Engineer: The MftR C-terminal domain-containing protein from Microbacteriaceae presents a helical surface where greasy patches lie among charged side chains. How does a minibinder cover the one while accommodating the other?

The target sequence is: MSSVPAEADGAAAVRAGLLSASRGIQDWRESIARRRLIVRSEPALHERELLQSHHLAHAIKDSLDQRGATPRWSRTLAALAVTCFDLAMDQWLEGPADHPLEEYVTSVWADMRACIGE

The starting binder, 92 residues long, is: MAKPKEEKILEIYMKMQEAFLEMKMPGPIGKDEEFVKEKYELIKELFEEVKKKVDDDDEDLIKELKILLNEAKNFVEALKEYKEEKKKEKKE

Predicted complex (target, then binder):
Amino acid sequence: MSSVPAEADGAAAVRAGLLSASRGIQDWRESIARRRLIVRSEPALHERELLQSHHLAHAIKDSLDQRGATPRWSRTLAALAVTCFDLAMDQWLEGPADHPLEEYVTSVWADMRACIGE
Amino acid sequence: MAKPKEEKILEIYMKMQEAFLEMKMPGPIGKDEEFVKEKYELIKELFEEVKKKVDDDDEDLIKELKILLNEAKNFVEALKEYKEEKKKEKKE
């Protein structure tokens, strides 16, 4: 929209950030999977997991706002980014053990763009 | 079902992971150095707290969290180096 260059730069930065975060946790897949089962079996911890997603979206939105994106655009991308990561995590933890989380993030990011169209 | 002690440990683990993701997900140039340092310091504090609560039986959790702490530290240093390199590019 009115801040297209800042918004394009922000989207690229967030995508790179998701990939960087993915590389940071790749080696711990089995440990993450084990703890996720426990967290989701305990209602209070599962509710905290959901609250975590909201906190991540706020952090991403704040960064995009600071880059000069419009507030509506920043909120939208932040929500999509967290959803992308959550879906990629689901696929990663449910899929083949040797498939990198980065590949799931890349695929889900592309799928979201395709689902929405242009 | 998790025991109360295990629930506390998992809460700290989740806070550490959240802080790590908050510093990384906006991208390497998306946050100022002060924000990134604050998240690193929070991860450090939470790591010391979790070490006091963990039994000998959860050595793998401590290894994972120590590596996460070290990666947070490295990210703080990398962001500083990135911003210094950007200053040099403007001079060139």

Analyst: Mainly through its first helix, helped by the following loop and its third helix. All structures here are modelled, and every binding verdict is computed from them rather than measured. Each variant mutates the baseline, the best binder so far.

Engineer: What's the verdict on K15R, K63E and E71A?

Analyst: Unfavorable: weaker predicted binding. In the first helix, R15 leans against target R48, keeping positive charge beside positive charge. The third-helix mutations remove glancing contacts with target W28 and G24. Any of these could contribute.

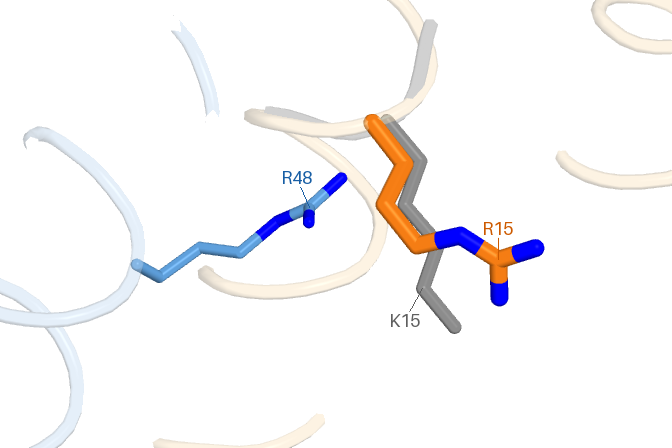
K15R beside target R48, with the old side chain gray, the new one orange and target residues blue. Only one of the repeated predictions is pictured each time, with dashes for its possible hydrogen bonds; a bond that most other predictions lack is treated as absent in the text.

Engineer: Which direction does binding move with E18H, L21F and K24E?

Analyst: Sharply downward in the prediction, with no reliable placement of the binder. Originally, E18 hydrogen-bonds to target H55, L21 nestles against L56 and F85, and K24 hydrogen-bonds to S20. Which first-helix mutation matters most is unclear.

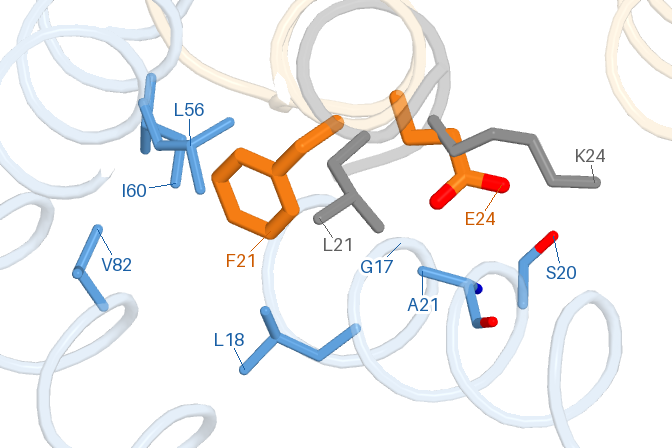
K24E and L21F laid onto the earlier design's pose, near target S20, A21 and L56.

Engineer: Does Q17S damage binding?

Analyst: No, predicted binding is stable. Q17 only grazes target I32 and Q52, and serine still grazes Q52, suggesting this first-helix position contributes little.

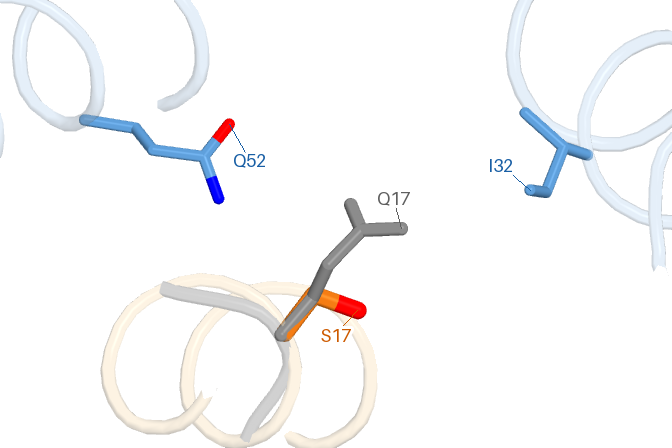
Q17S with target I32 and Q52.

Engineer: Would you expect E7Q and K31L to loosen the hold?

Analyst: No, the modelled hold is about the same. In the first helix, Q7 replaces a like-charge encounter with target E42 by a hydrogen bond. In the loop, L31 loses lysine's hydrogen bond to the target's A59 backbone. The effects may cancel.

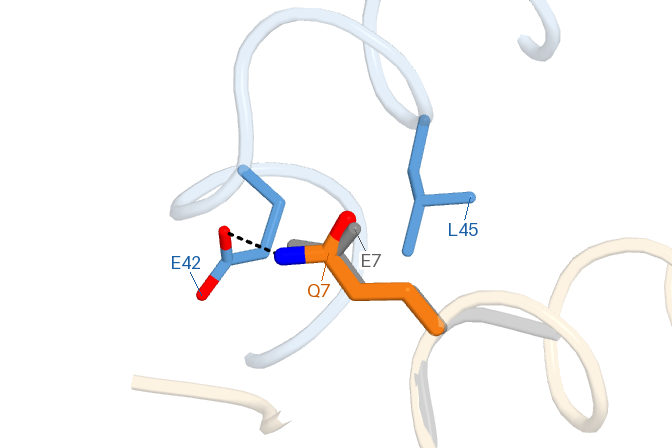
E7Q with target E42 and L45.

Engineer: What's the likely effect of E64L?

Analyst: Likely a large loss in binding. From the third helix, E64 rests against target W28, hydrogen-bonds to S31 and forms a salt bridge with R35. Leucine keeps only the W28 contact, so the polar links appear crucial.

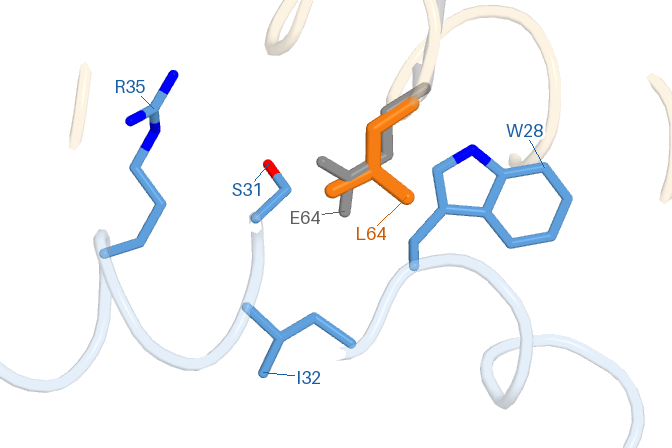
E64L with target W28, S31, I32 and R35.

Engineer: What's the verdict on E7M, G30P and L68F?

Analyst: Favorable: stronger predicted binding, and this becomes the baseline. M7 lies against target E42 and L45, plausibly swapping repulsion for nonpolar contact. P30 gives up a backbone hydrogen bond to target S63 but may stiffen the loop, while third-helix F68 newly brushes target I25. The credit can't be divided.

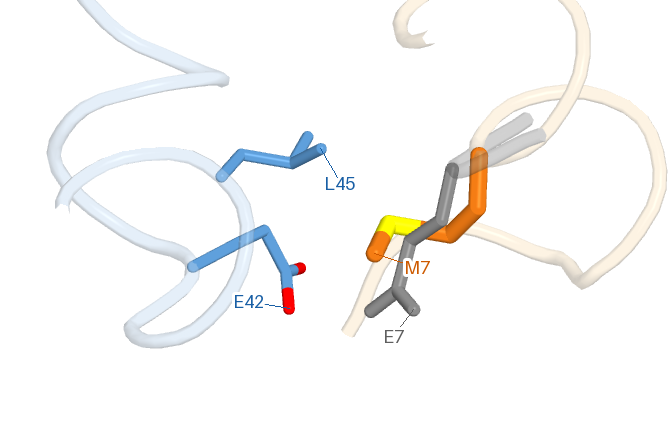
E7M with target E42 and L45.

Engineer: Which way does binding go with M7D and P26W?

Analyst: Steeply downward, as modelled. D7 returns negative charge beside target E42 and loses L45. In the loop, W26 meets target A59 and S63, whereas proline covers I60 and S63. Repulsion, bulk or both could be responsible.

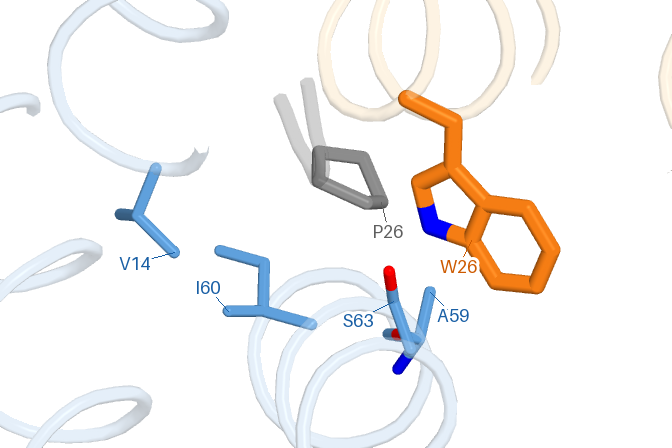
P26W with target V14, A59, I60 and S63.

Engineer: Does I67W harm binding?

Analyst: No, predicted binding improves, and the baseline takes this mutation. The larger third-helix side chain keeps isoleucine's contact with target W28 and also reaches G24, though that alone doesn't establish why it helps.

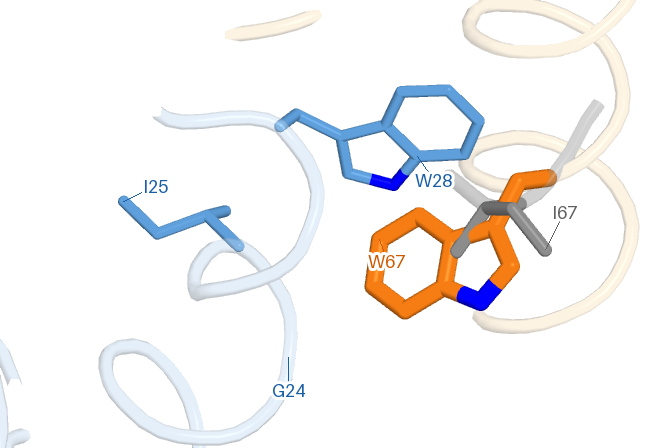
I67W with target G24, I25 and W28.

Engineer: Would K15D and N70D loosen the hold?

Analyst: No, they're expected to tighten it, and both join the baseline. Where lysine puts like charge near target R48, D15 makes a salt bridge and hydrogen-bonds to Q52, although binder E18 loses target H55. Position 70 has no lasting target contact either way, so charge reversal is the likelier cause, but it isn't isolated.

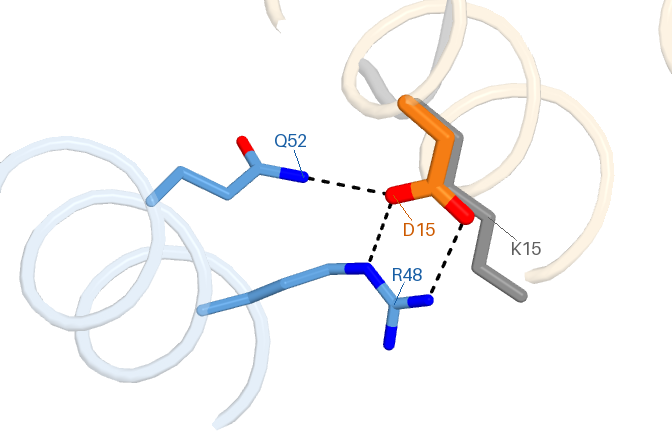
K15D with target R48 and Q52.

Engineer: What would E71L likely do?

Analyst: Likely weaken binding greatly. Neither side chain at this third-helix position steadily touches the target, yet the binder shifts, with E11 losing its salt bridge to target R48 and M14 leaving target V39. Local contacts don't explain the shift.

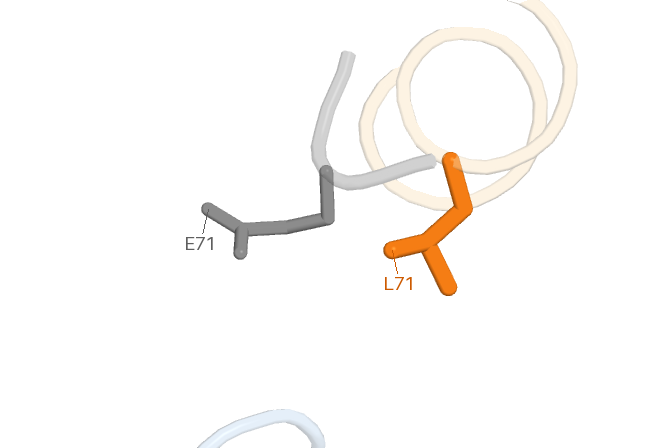
E71L, with no target residue close enough to draw.

Engineer: What's the verdict on A2S, L10V and E64D?

Analyst: Unfavorable: predicted binding weakens. S2 drops a faint contact with target E42. First-helix V10 keeps target I38 and L45 but loses R35. D64 retains its charge yet loses both polar links, to target S31 and R35, suggesting that reach matters too.

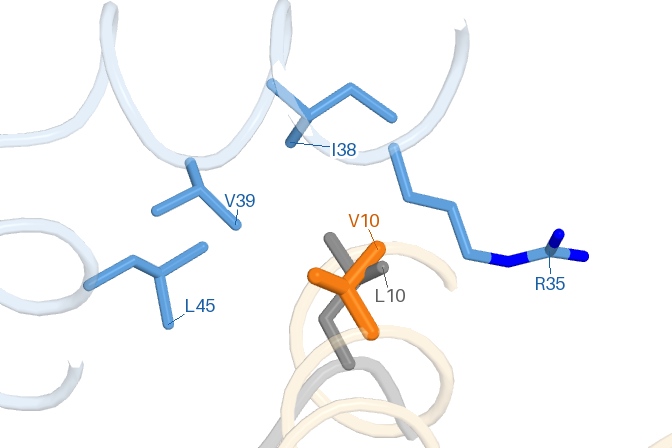
L10V with target R35, I38, V39 and L45.

Engineer: Where does binding move with D56E, E71L and N74Y?

Analyst: Downward, in the prediction. Loop position 56 and third-helix position 74 make no sustained target contact before or after. L71 now touches target G24, but the contacts don't account for the decline.

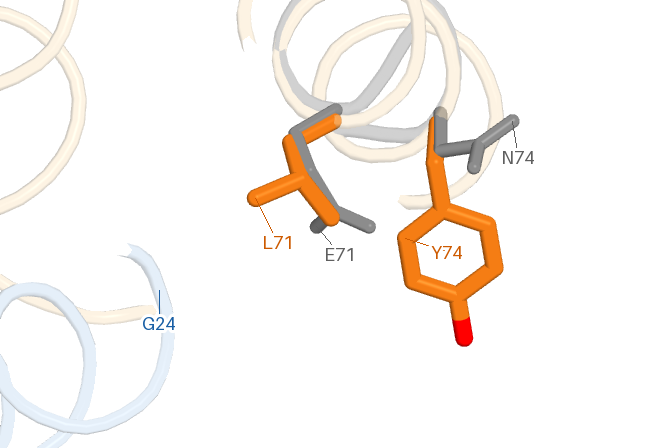
E71L and N74Y with target G24.

Engineer: Do L10I and K24L damage binding?

Analyst: They do; predicted binding suffers. Like valine, I10 loses target R35, perhaps because branching near the backbone changes its reach. L24 touches target A21 but cannot supply lysine's hydrogen bond to S20. Either loss could matter.

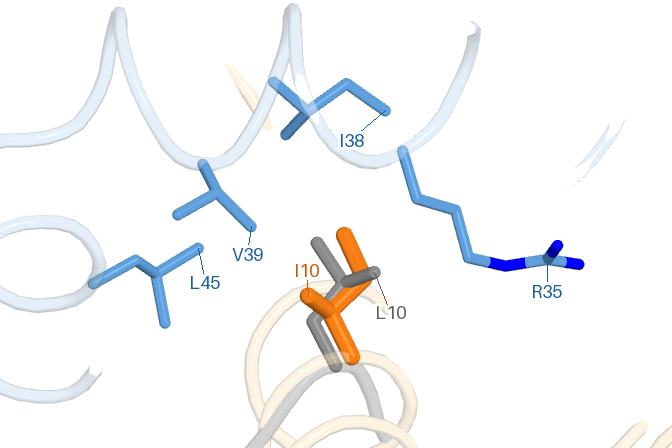
L10I with target R35, I38, V39 and L45.

Engineer: Would you expect M25L to loosen the hold?

Analyst: Yes, the modelled hold loosens. At the first helix's end, M25 fits among target L18, L56, I60 and F85. Leucine gains G17 but misses F85, and the adjoining loop loses its contacts with target Q66 and R67. Methionine's longer, flexible chain probably suits this pocket better.

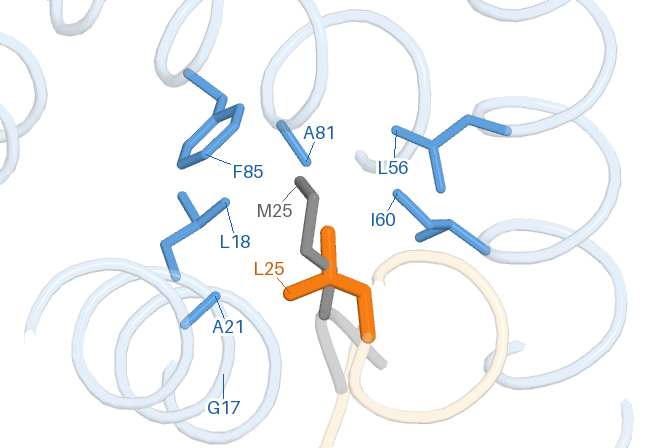
M25L with target G17, L18, L56, I60 and F85.

Engineer: What's the likely effect of G27I and E71L?

Analyst: Likely a large loss. Loop residue G27 skims target A13 and G17, while isoleucine skims only A13, and binder I29 loses its backbone hydrogen bond to target R67. L71 just grazes target G24. Since E71L alone is similarly costly, G27I's share is uncertain.

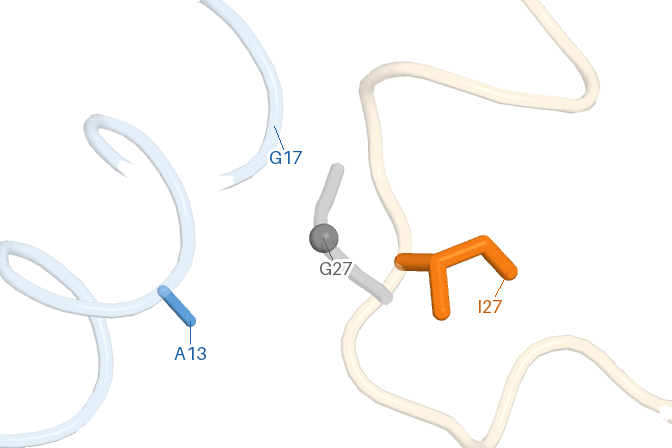
G27I with target A13 and G17.

Engineer: And the verdict on M25L, G27I and K31G?

Analyst: Unfavorable: much weaker predicted binding. L25 again misses target F85, I27 presses against A13, and G31 abandons lysine's contacts with Q66 and R67. The drop exceeds that of M25L alone, suggesting the loop mutations add harm.

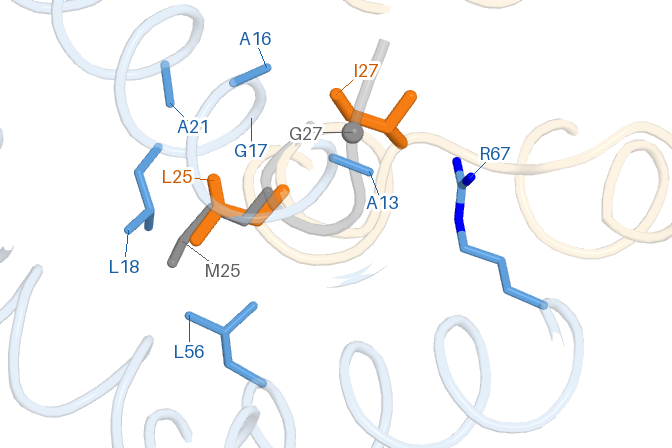
M25L and G27I with target A13, G17, L18, L56 and R67.

Engineer: Which direction does binding move with W67G?

Analyst: Nowhere much; the prediction stays roughly flat and the baseline stands. Glycine gives up tryptophan's contacts with target G24, I25 and W28. Elsewhere, binder E18 gains hydrogen bonds to target Q52 and H55, and binder F20 meets G24. These may compensate, but the ring's contacts evidently aren't essential.

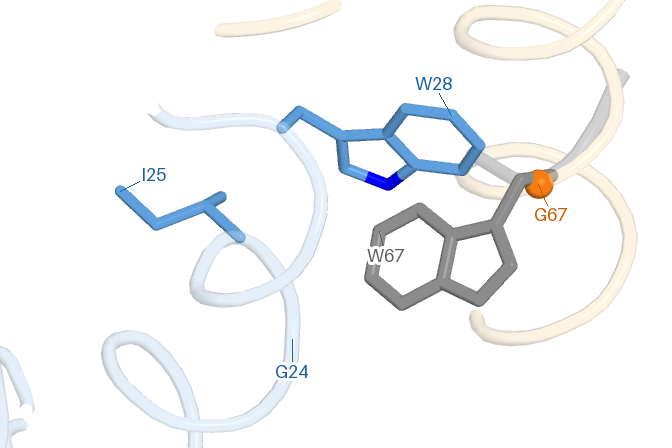
W67G with target G24, I25 and W28.

Engineer: Which design comes out best overall?

Analyst: The one carrying E7M, K15D, G30P, I67W, L68F and N70D. It has a confidently modelled interface and far stronger predicted binding than the start.

Its sequence is: MAKPKEMKILEIYMDMQEAFLEMKMPGPIPKDEEFVKEKYELIKELFEEVKKKVDDDDEDLIKELKWFLDEAKNFVEALKEYKEEKKKEKKE

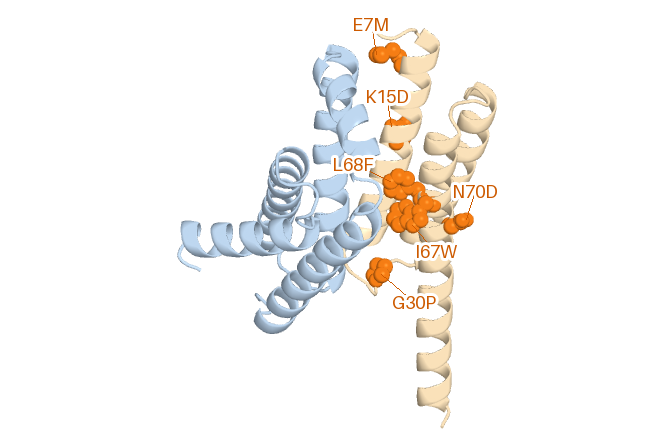
The final complex, with the target pale blue, the binder pale orange and side chains that differ from the start as orange spheres.

Engineer: So what does this target want from a binder?

Analyst: The predictions favor a nonpolar first-helix face with precisely placed polar partners. Binder M7, L10 and M14 cover the patch around target L45, while L21 and M25 reach L56 and F85. Binder E11 and D15 supply acids for target R48, K24 donates a hydrogen bond to S20, and E64 has the charge and length to link S31 and R35. Aromatics at 67 and 68 cover target I25, though 67 also tolerates glycine.

The clearest things to avoid are leucine at binder positions 25, 64 and 71, each unfavorable alone. Evidence from combined mutations also argues against like charges facing target E42 or R48, valine or isoleucine at 10, and replacing the loop's P26, G27 and K31 with bulkier residues at the first two or glycine at the last.